Designing a minibinder against the W9 strand of a cytochrome cd1 nitrite reductase

W9 is the residue to look at first on this target, the cytochrome cd1 nitrite reductase from a Campylobacterota bacterium. This large aromatic side chain sits on a strand (G4 to W9), with W13 in the loop just after it. Around them lie greasy residues such as V7, I28 and L26, plus a few charged ones, including K18, D14 and R103. The binder is a 90-residue minibinder with a short N-terminal strand followed by helices. Structures and verdicts on binding here all come from computation, not from any experiment.

Target sequence: MNVGMAVIWDSNWDVVAKVRTAGGGLFIGTSEHTPFIWSDCVLGGPANWNKMYLINKQTLETDRIITVGTKRGTVTDPVTHKVLYSWKVPTVKDKNGKVVIPRILHAEPANHGHWTMISEWNAGRIGIYEAKTGKFVKYIKGLTTPTFTYSIEHRQSIPGA

Starting binder sequence: SEYRIISFFGDVDDVEDFDDDDKELLGMATKRSLSMIREMIKKGLSKKSKEELLEILEAMLKALEEFFKDGPESEELIKEIKELLEELER

Structure prediction before any mutation:
């Protein structure tokens, strides 16, 4: 059941599409090296806040969905449900010892637009993904750069867009 | 032409309890969105886009008023949204 909506506007601020997602999103990222608009579901609750929707810029339809599970991540085709890619996710526990469902948000270009960084708010890490495919590359912890700043403790930097 | 995207609240009625993390995230996203919305208004909006923006602003205001306790940051955001709504409805 989709409770989110990504509203897409053109450069003249005209609405050109509305794309249903699994949960209310707060941040959107894109760059010249990705075929996608990356839209989070950060307000969708634990069932959905681990999903990032990759909306194809040409069709304005969801092309694939990144899901960061507690032990396994996947990129899936939302029509066929086929797993395109998967990776091992290190399990994280909160301060009370409860297993964390990663809350992902804030897709942000990196490496001259060839990577997309996705913050895992409650897991204290940044996932790096290929901008062209959504394929997972690696996790980065403790990253500090002059252009991008992450707070692992409880905060995220908000880059331009 | 490049796309510009504002993704807001699908259905705020499904969010019954916001904790401190939820409030922080909403506050950050609201501040960013208000800056972008001011740019949209300066540039001029079609009737259809204005109606969509009004719906988004009303959803943001509802979320802030119904799910957050008193605080200087939330009060300022609420004031800004109300000013934008008045400006758009002129």

1. The first step was I5→G, in the middle of the binder's strand. The starting design had no reliable modelled pose, so I5 had no contacts worth reading. The I5→G variant was predicted to gain a great deal of affinity for the target, and it became the parent sequence. G5 lay lightly against the target's V7, I8, W9 and I28. A likely reason is that a residue with no side chain fits where a bulky one crowds the strand.

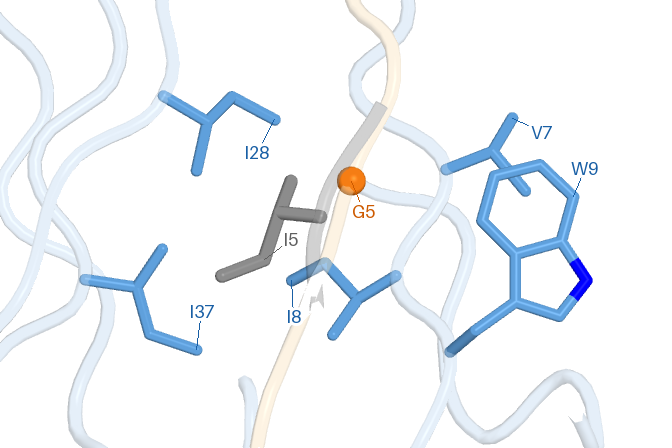
Close-up of I5→G with the target's V7, I8, W9, I28 and I37; the old side chain is gray, the new one orange and the target's residues blue. Dashes in these pictures mark polar contacts in a single prediction; the text counts only contacts that most of the models share.

2. Next came R32→S, on the binder's first helix, where R32 rested against the target's F27. It seemed that R32→S, placed in the parent sequence, was unfavorable to predicted binding, so R32 stayed. S32 had no lasting contact with the target, although the binder's M28 picked up W121. Serine is probably too short to replace the arginine's contact with F27.

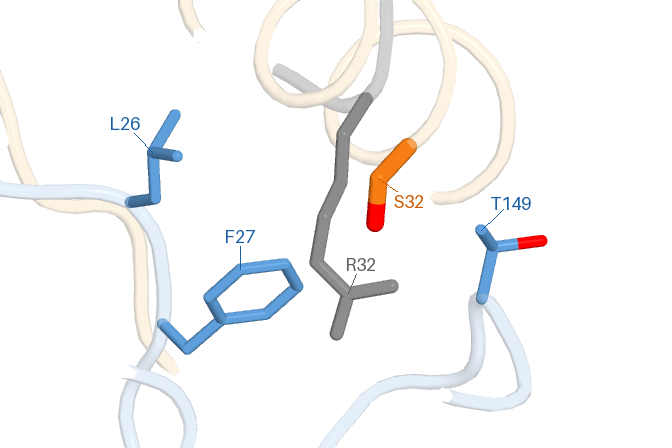
Close-up of R32→S with the target's L26, F27 and T149.

3. This step paired I6→R + F8→M, both on the binder's strand. I6 made a backbone H-bond to the target's V7 and packed against W9, while F8 made a backbone H-bond to M5. The interaction made by the double variant was predicted to lose much of its strength against the parent sequence, which was kept. Neither new residue had a dependable modelled position. A charged arginine in place of greasy I6 may be part of the trouble, but the two swaps can't be separated.

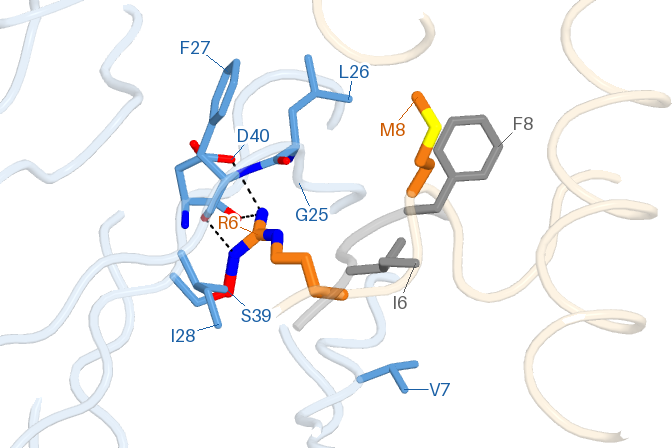
Close-up of I6→R + F8→M with the target's V7, G25, L26, F27, I28, S39 and D40.

4. The swap here was R4→I, near the start of the binder's strand. R4 made a backbone H-bond to the target's W9 and its side chain lay on W13. The R4→I variant was predicted to lose a great deal of affinity for the target, so R4 stayed. Yet I4 kept both contacts, and the binder's S46 even gained an H-bond to D14. The contacts don't explain this result.

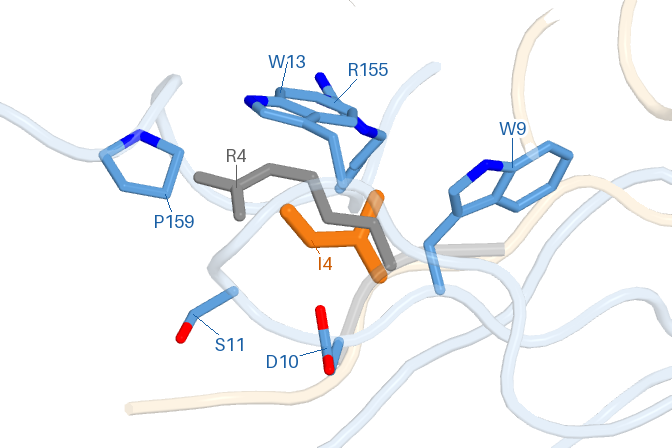
Close-up of R4→I with the target's W9, D10, S11, W13, R155 and P159.

5. Position 5 came up again with G5→Y. G5 had only light contact with the target's V7, I8, W9 and I28. It seemed that G5→Y, placed in the parent sequence, was strongly unfavorable to predicted binding, and G5 was retained. The model no longer placed Y5 with any confidence. The plain inference is size: a large aromatic ring probably has no room here.

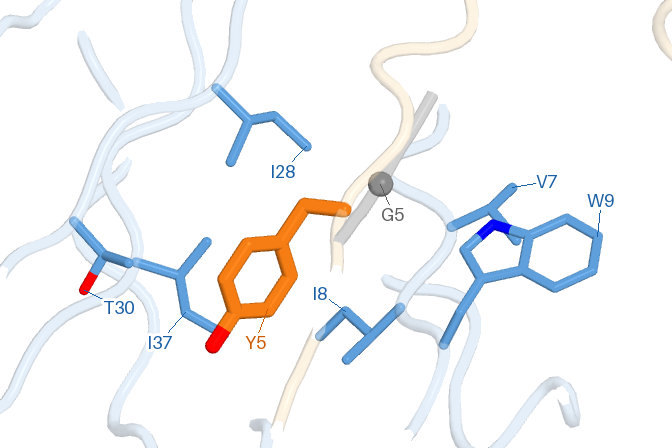
Close-up of G5→Y with the target's V7, I8, W9, I28, T30 and I37.

6. The next pair was I6→T + L53→H. I6, on the strand, had its backbone H-bond to the target's V7 and its packing on W9; L53, on the second helix, had no lasting contact at this stage. The interaction made by this variant was predicted to lose much of its strength against the parent sequence, which carried on unchanged. Neither T6 nor H53 could be placed reliably. Both swaps put a more polar side chain where a greasy one had been, which may have hurt, but the blame can't be divided.

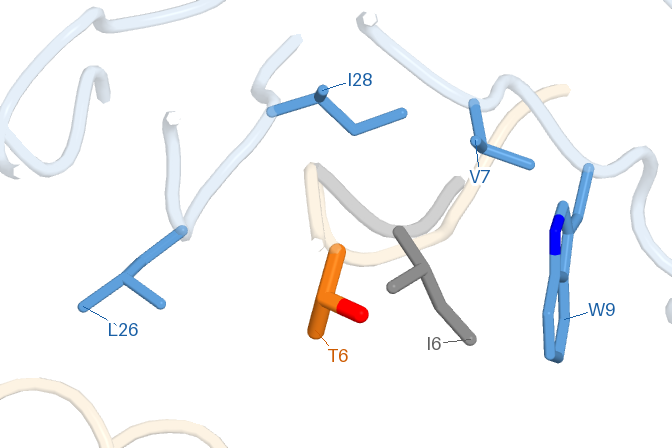
Close-up of I6→T, from the step that also carried L53→H, with the target's V7, W9, L26 and I28.

7. This step was S49→A, on the binder's second helix. The S49 side chain made H-bonds to the target's W9 and to the backbone of W13 and V15. The S49→A variant was predicted to lose a great deal of affinity for the target, so the serine stayed. A49 kept only slight contact with W9 and W13. Alanine has no hydroxyl, so the loss of those H-bonds is the likely reason.

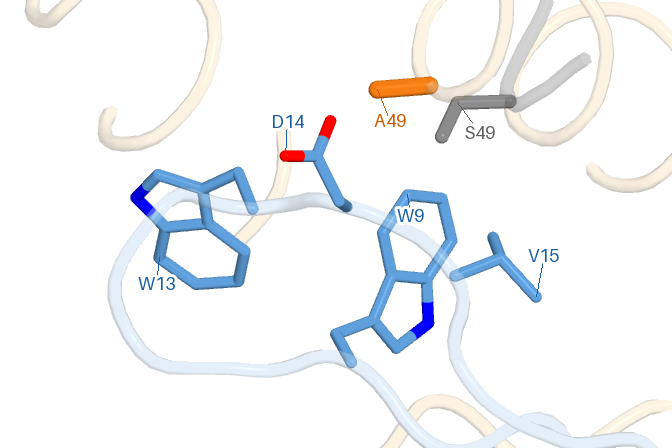
Close-up of S49→A with the target's W9, W13, D14 and V15.

8. One turn further along the same helix, the swap was E52→D. E52 packed against the target's V15 and K18 and formed a salt bridge with K18. It seemed that E52→D, placed in the parent sequence, was strongly unfavorable to predicted binding, and E52 was kept. D52 held the same contacts, salt bridge included, but elsewhere the binder's S49 lost its H-bond to W9 and F9 lost its packing on N2. Aspartate's shorter side chain may have shifted the fit, though that is only a guess.

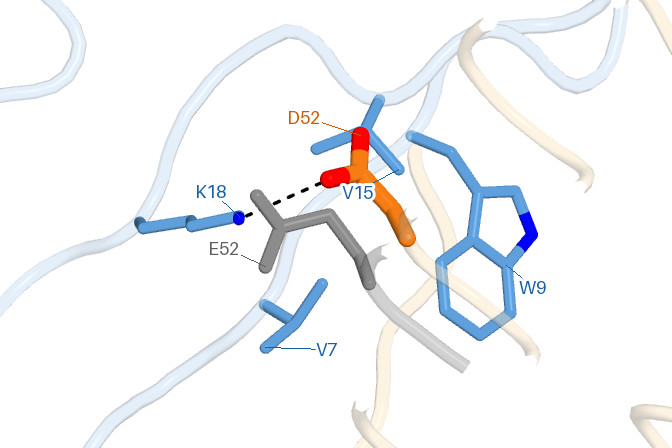
Close-up of E52→D with the target's V7, W9, V15 and K18.

9. Here F8→Y + G71→N were tried together. F8, on the strand, made a backbone H-bond to the target's M5; G71, in a loop, touched nothing on the target. The interaction made by the double variant was predicted to gain strength over the parent sequence, and both swaps were carried forward. Y8 kept the backbone H-bond and packed on M5 and V7, while N71 still had no contact. The tyrosine's added packing is a plausible reason, but G71→N was never tested alone, so the credit stays open.

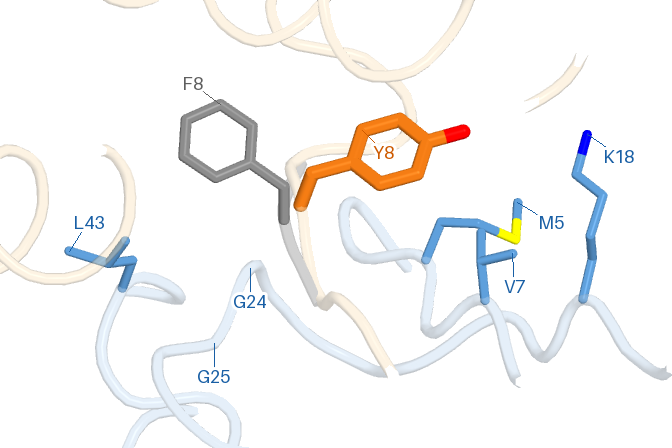
Close-up of F8→Y, from the step that also carried G71→N, with the target's M5, V7, K18, G24, G25 and L43.

10. The neighboring swap was F9→L, at the end of the strand. F9 packed against the target's G24 and L43. The F9→L variant was predicted to gain affinity for the target, and it became the new parent sequence. L9 still packed on G24 but no longer on L43, and the binder's Y8 and D14 lost their packing on V7 and V3. With fewer contacts than before, the modelled interface doesn't show why leucine did better.

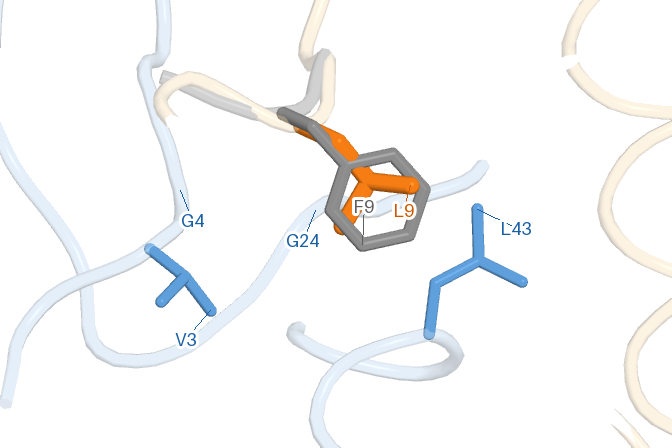
Close-up of F9→L with the target's V3, G4, G24 and L43.

11. This step joined G10→A + A29→R. G10, in the loop after the strand, made a backbone H-bond to the target's V3; A29, on the first helix, packed on L26. It seemed that the pair, placed in the parent sequence, was strongly unfavorable to predicted binding, so neither swap was kept. A10 retained the H-bond and added packing on V3 and M5, and R29 still touched L26, but the binder's L26 lost the target's L43. Added bulk at one or both positions may have disturbed the fit.

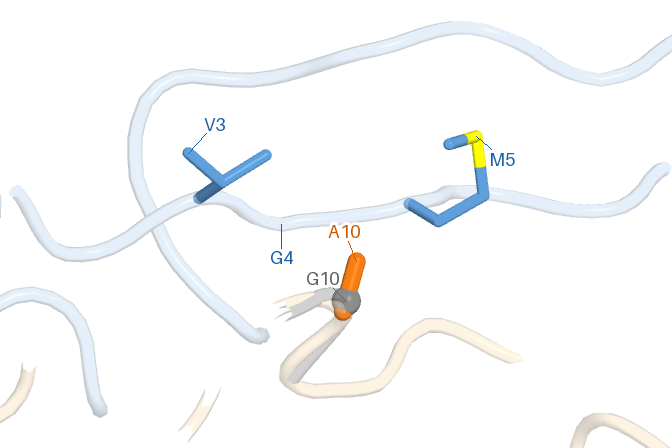
Close-up of G10→A, from the step that also carried A29→R, with the target's V3, G4 and M5.

12. A29→R returned, now with L53→I. A29 packed on the target's L26, and L53 by this point packed on W9. The interaction made by this variant was predicted to lose strength against the parent sequence, which stayed as it was. R29 reached both L26 and L43, but I53 only grazed W9, and the binder's I56 lost W9 altogether. Weaker greasy packing on W9 is a reasonable suspect, though the swaps weren't separated.

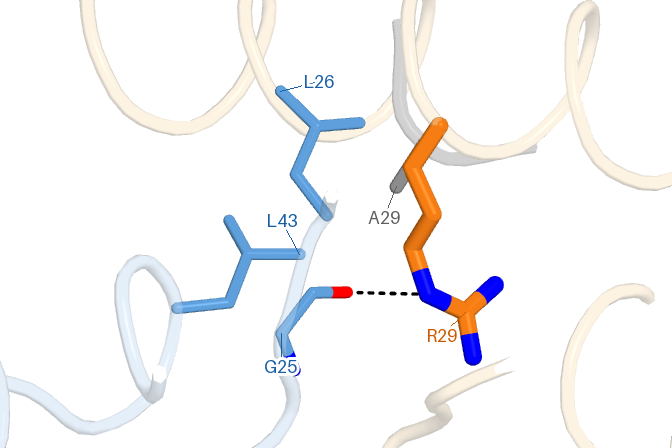
Close-up of A29→R, from the step that also carried L53→I, with the target's G25, L26 and L43.

13. The pair here was Y8→N + D14→N. Y8 made its backbone H-bond to the target's M5 and packed on it; D14, in a binder loop, packed on M1. The double variant was predicted to lose a great deal of affinity for the target, so both original residues remained. N8 kept the H-bond but not the packing, and N14 made only faint contact with M1 and N2. The binder's I6 also lost V7 and W9. Losing the aromatic ring at position 8 may have contributed.

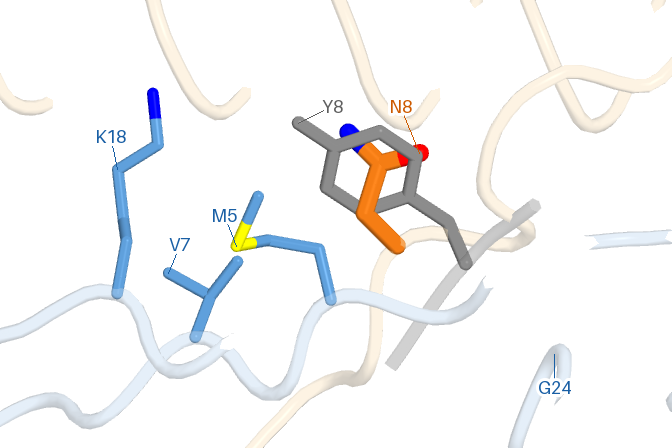
Close-up of Y8→N, from the step that also carried D14→N, with the target's M5, V7, K18 and G24.

14. Next was K69→P, in a loop of the binder where K69 had no lasting contact with the target. It seemed that K69→P, placed in the parent sequence, was inconsequential for predicted binding, and the parent kept its lysine. P69 made no contact either, which fits a position away from the interface.

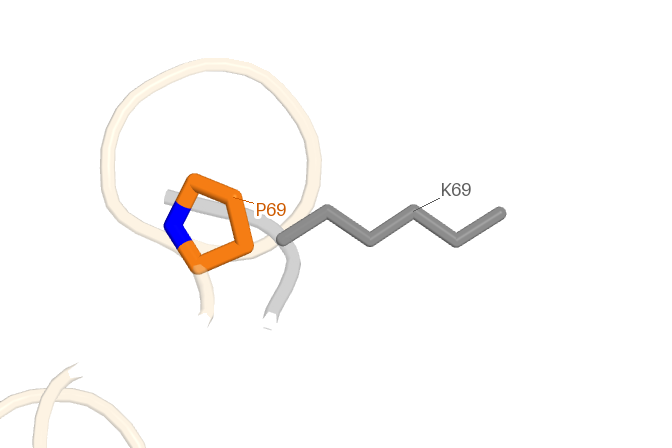
Close-up of K69→P, with no target residue close enough to be drawn.

15. The last step was G5→S. G5 still lay lightly against the target's V7, I8, W9 and I28. The interaction made by the G5→S variant was predicted to lose much of its strength against the parent sequence, so glycine held its place. S5 had no trustworthy modelled position. Since serine is small, even a little extra bulk or polarity appears to be too much here.

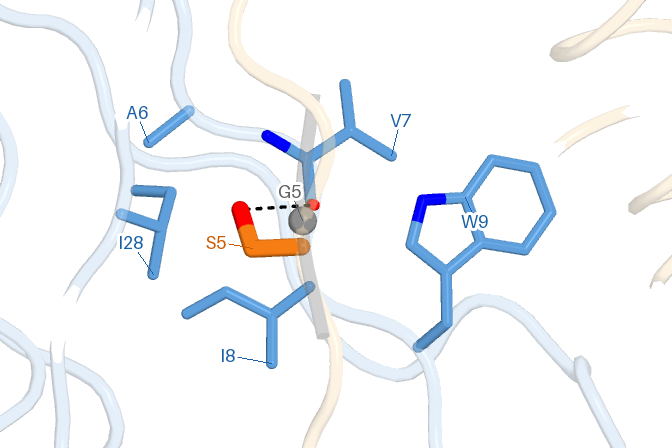
Close-up of G5→S with the target's A6, V7, I8, W9 and I28.

The overall best was therefore the sequence reached at step 10, which carries I5→G, F8→Y, G71→N and F9→L. Its predicted binding was far better than the starting design's, with a confident modelled interface.

Final binder sequence: SEYRGISYLGDVDDVEDFDDDDKELLGMATKRSLSMIREMIKKGLSKKSKEELLEILEAMLKALEEFFKDNPESEELIKEIKELLEELER

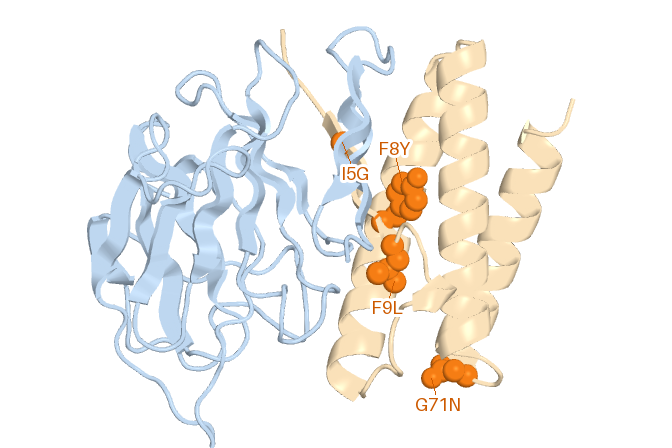
The whole final complex, with the target pale blue, the binder pale orange and the side chains that differ from the start shown as orange spheres.

What does this target want from a binder? The predictions favor a strand that pairs with the target's own: backbone H-bonds link binder R4, I6, Y8 and G10 to target W9, V7, M5 and V3. Within that strand, keep position 5 as glycine, since isoleucine, tyrosine and serine all fared far worse. Keep position 6 greasy, for W9; arginine and threonine both failed there, though each time with a second swap. Tyrosine looks best at position 8 and leucine did better than phenylalanine at position 9, but the first came with G71→N and the second isn't explained by its contacts. Keep R4 as well, even without a clear reason.

On the helices, the predictions favor a serine at 49 to H-bond around W9 and W13, and a glutamate at 52 facing K18, where even aspartate was much worse. L53 and I56 offer greasy packing to W9, and R32 covers F27. D22 forms a salt bridge with the target's R103, though no swap tested it. Avoid bulk at position 5, the loss of S49's hydroxyl and, more tentatively, polar swaps at position 6 or an arginine at 29. Loop positions that don't touch the target, such as 69, are unlikely to matter much.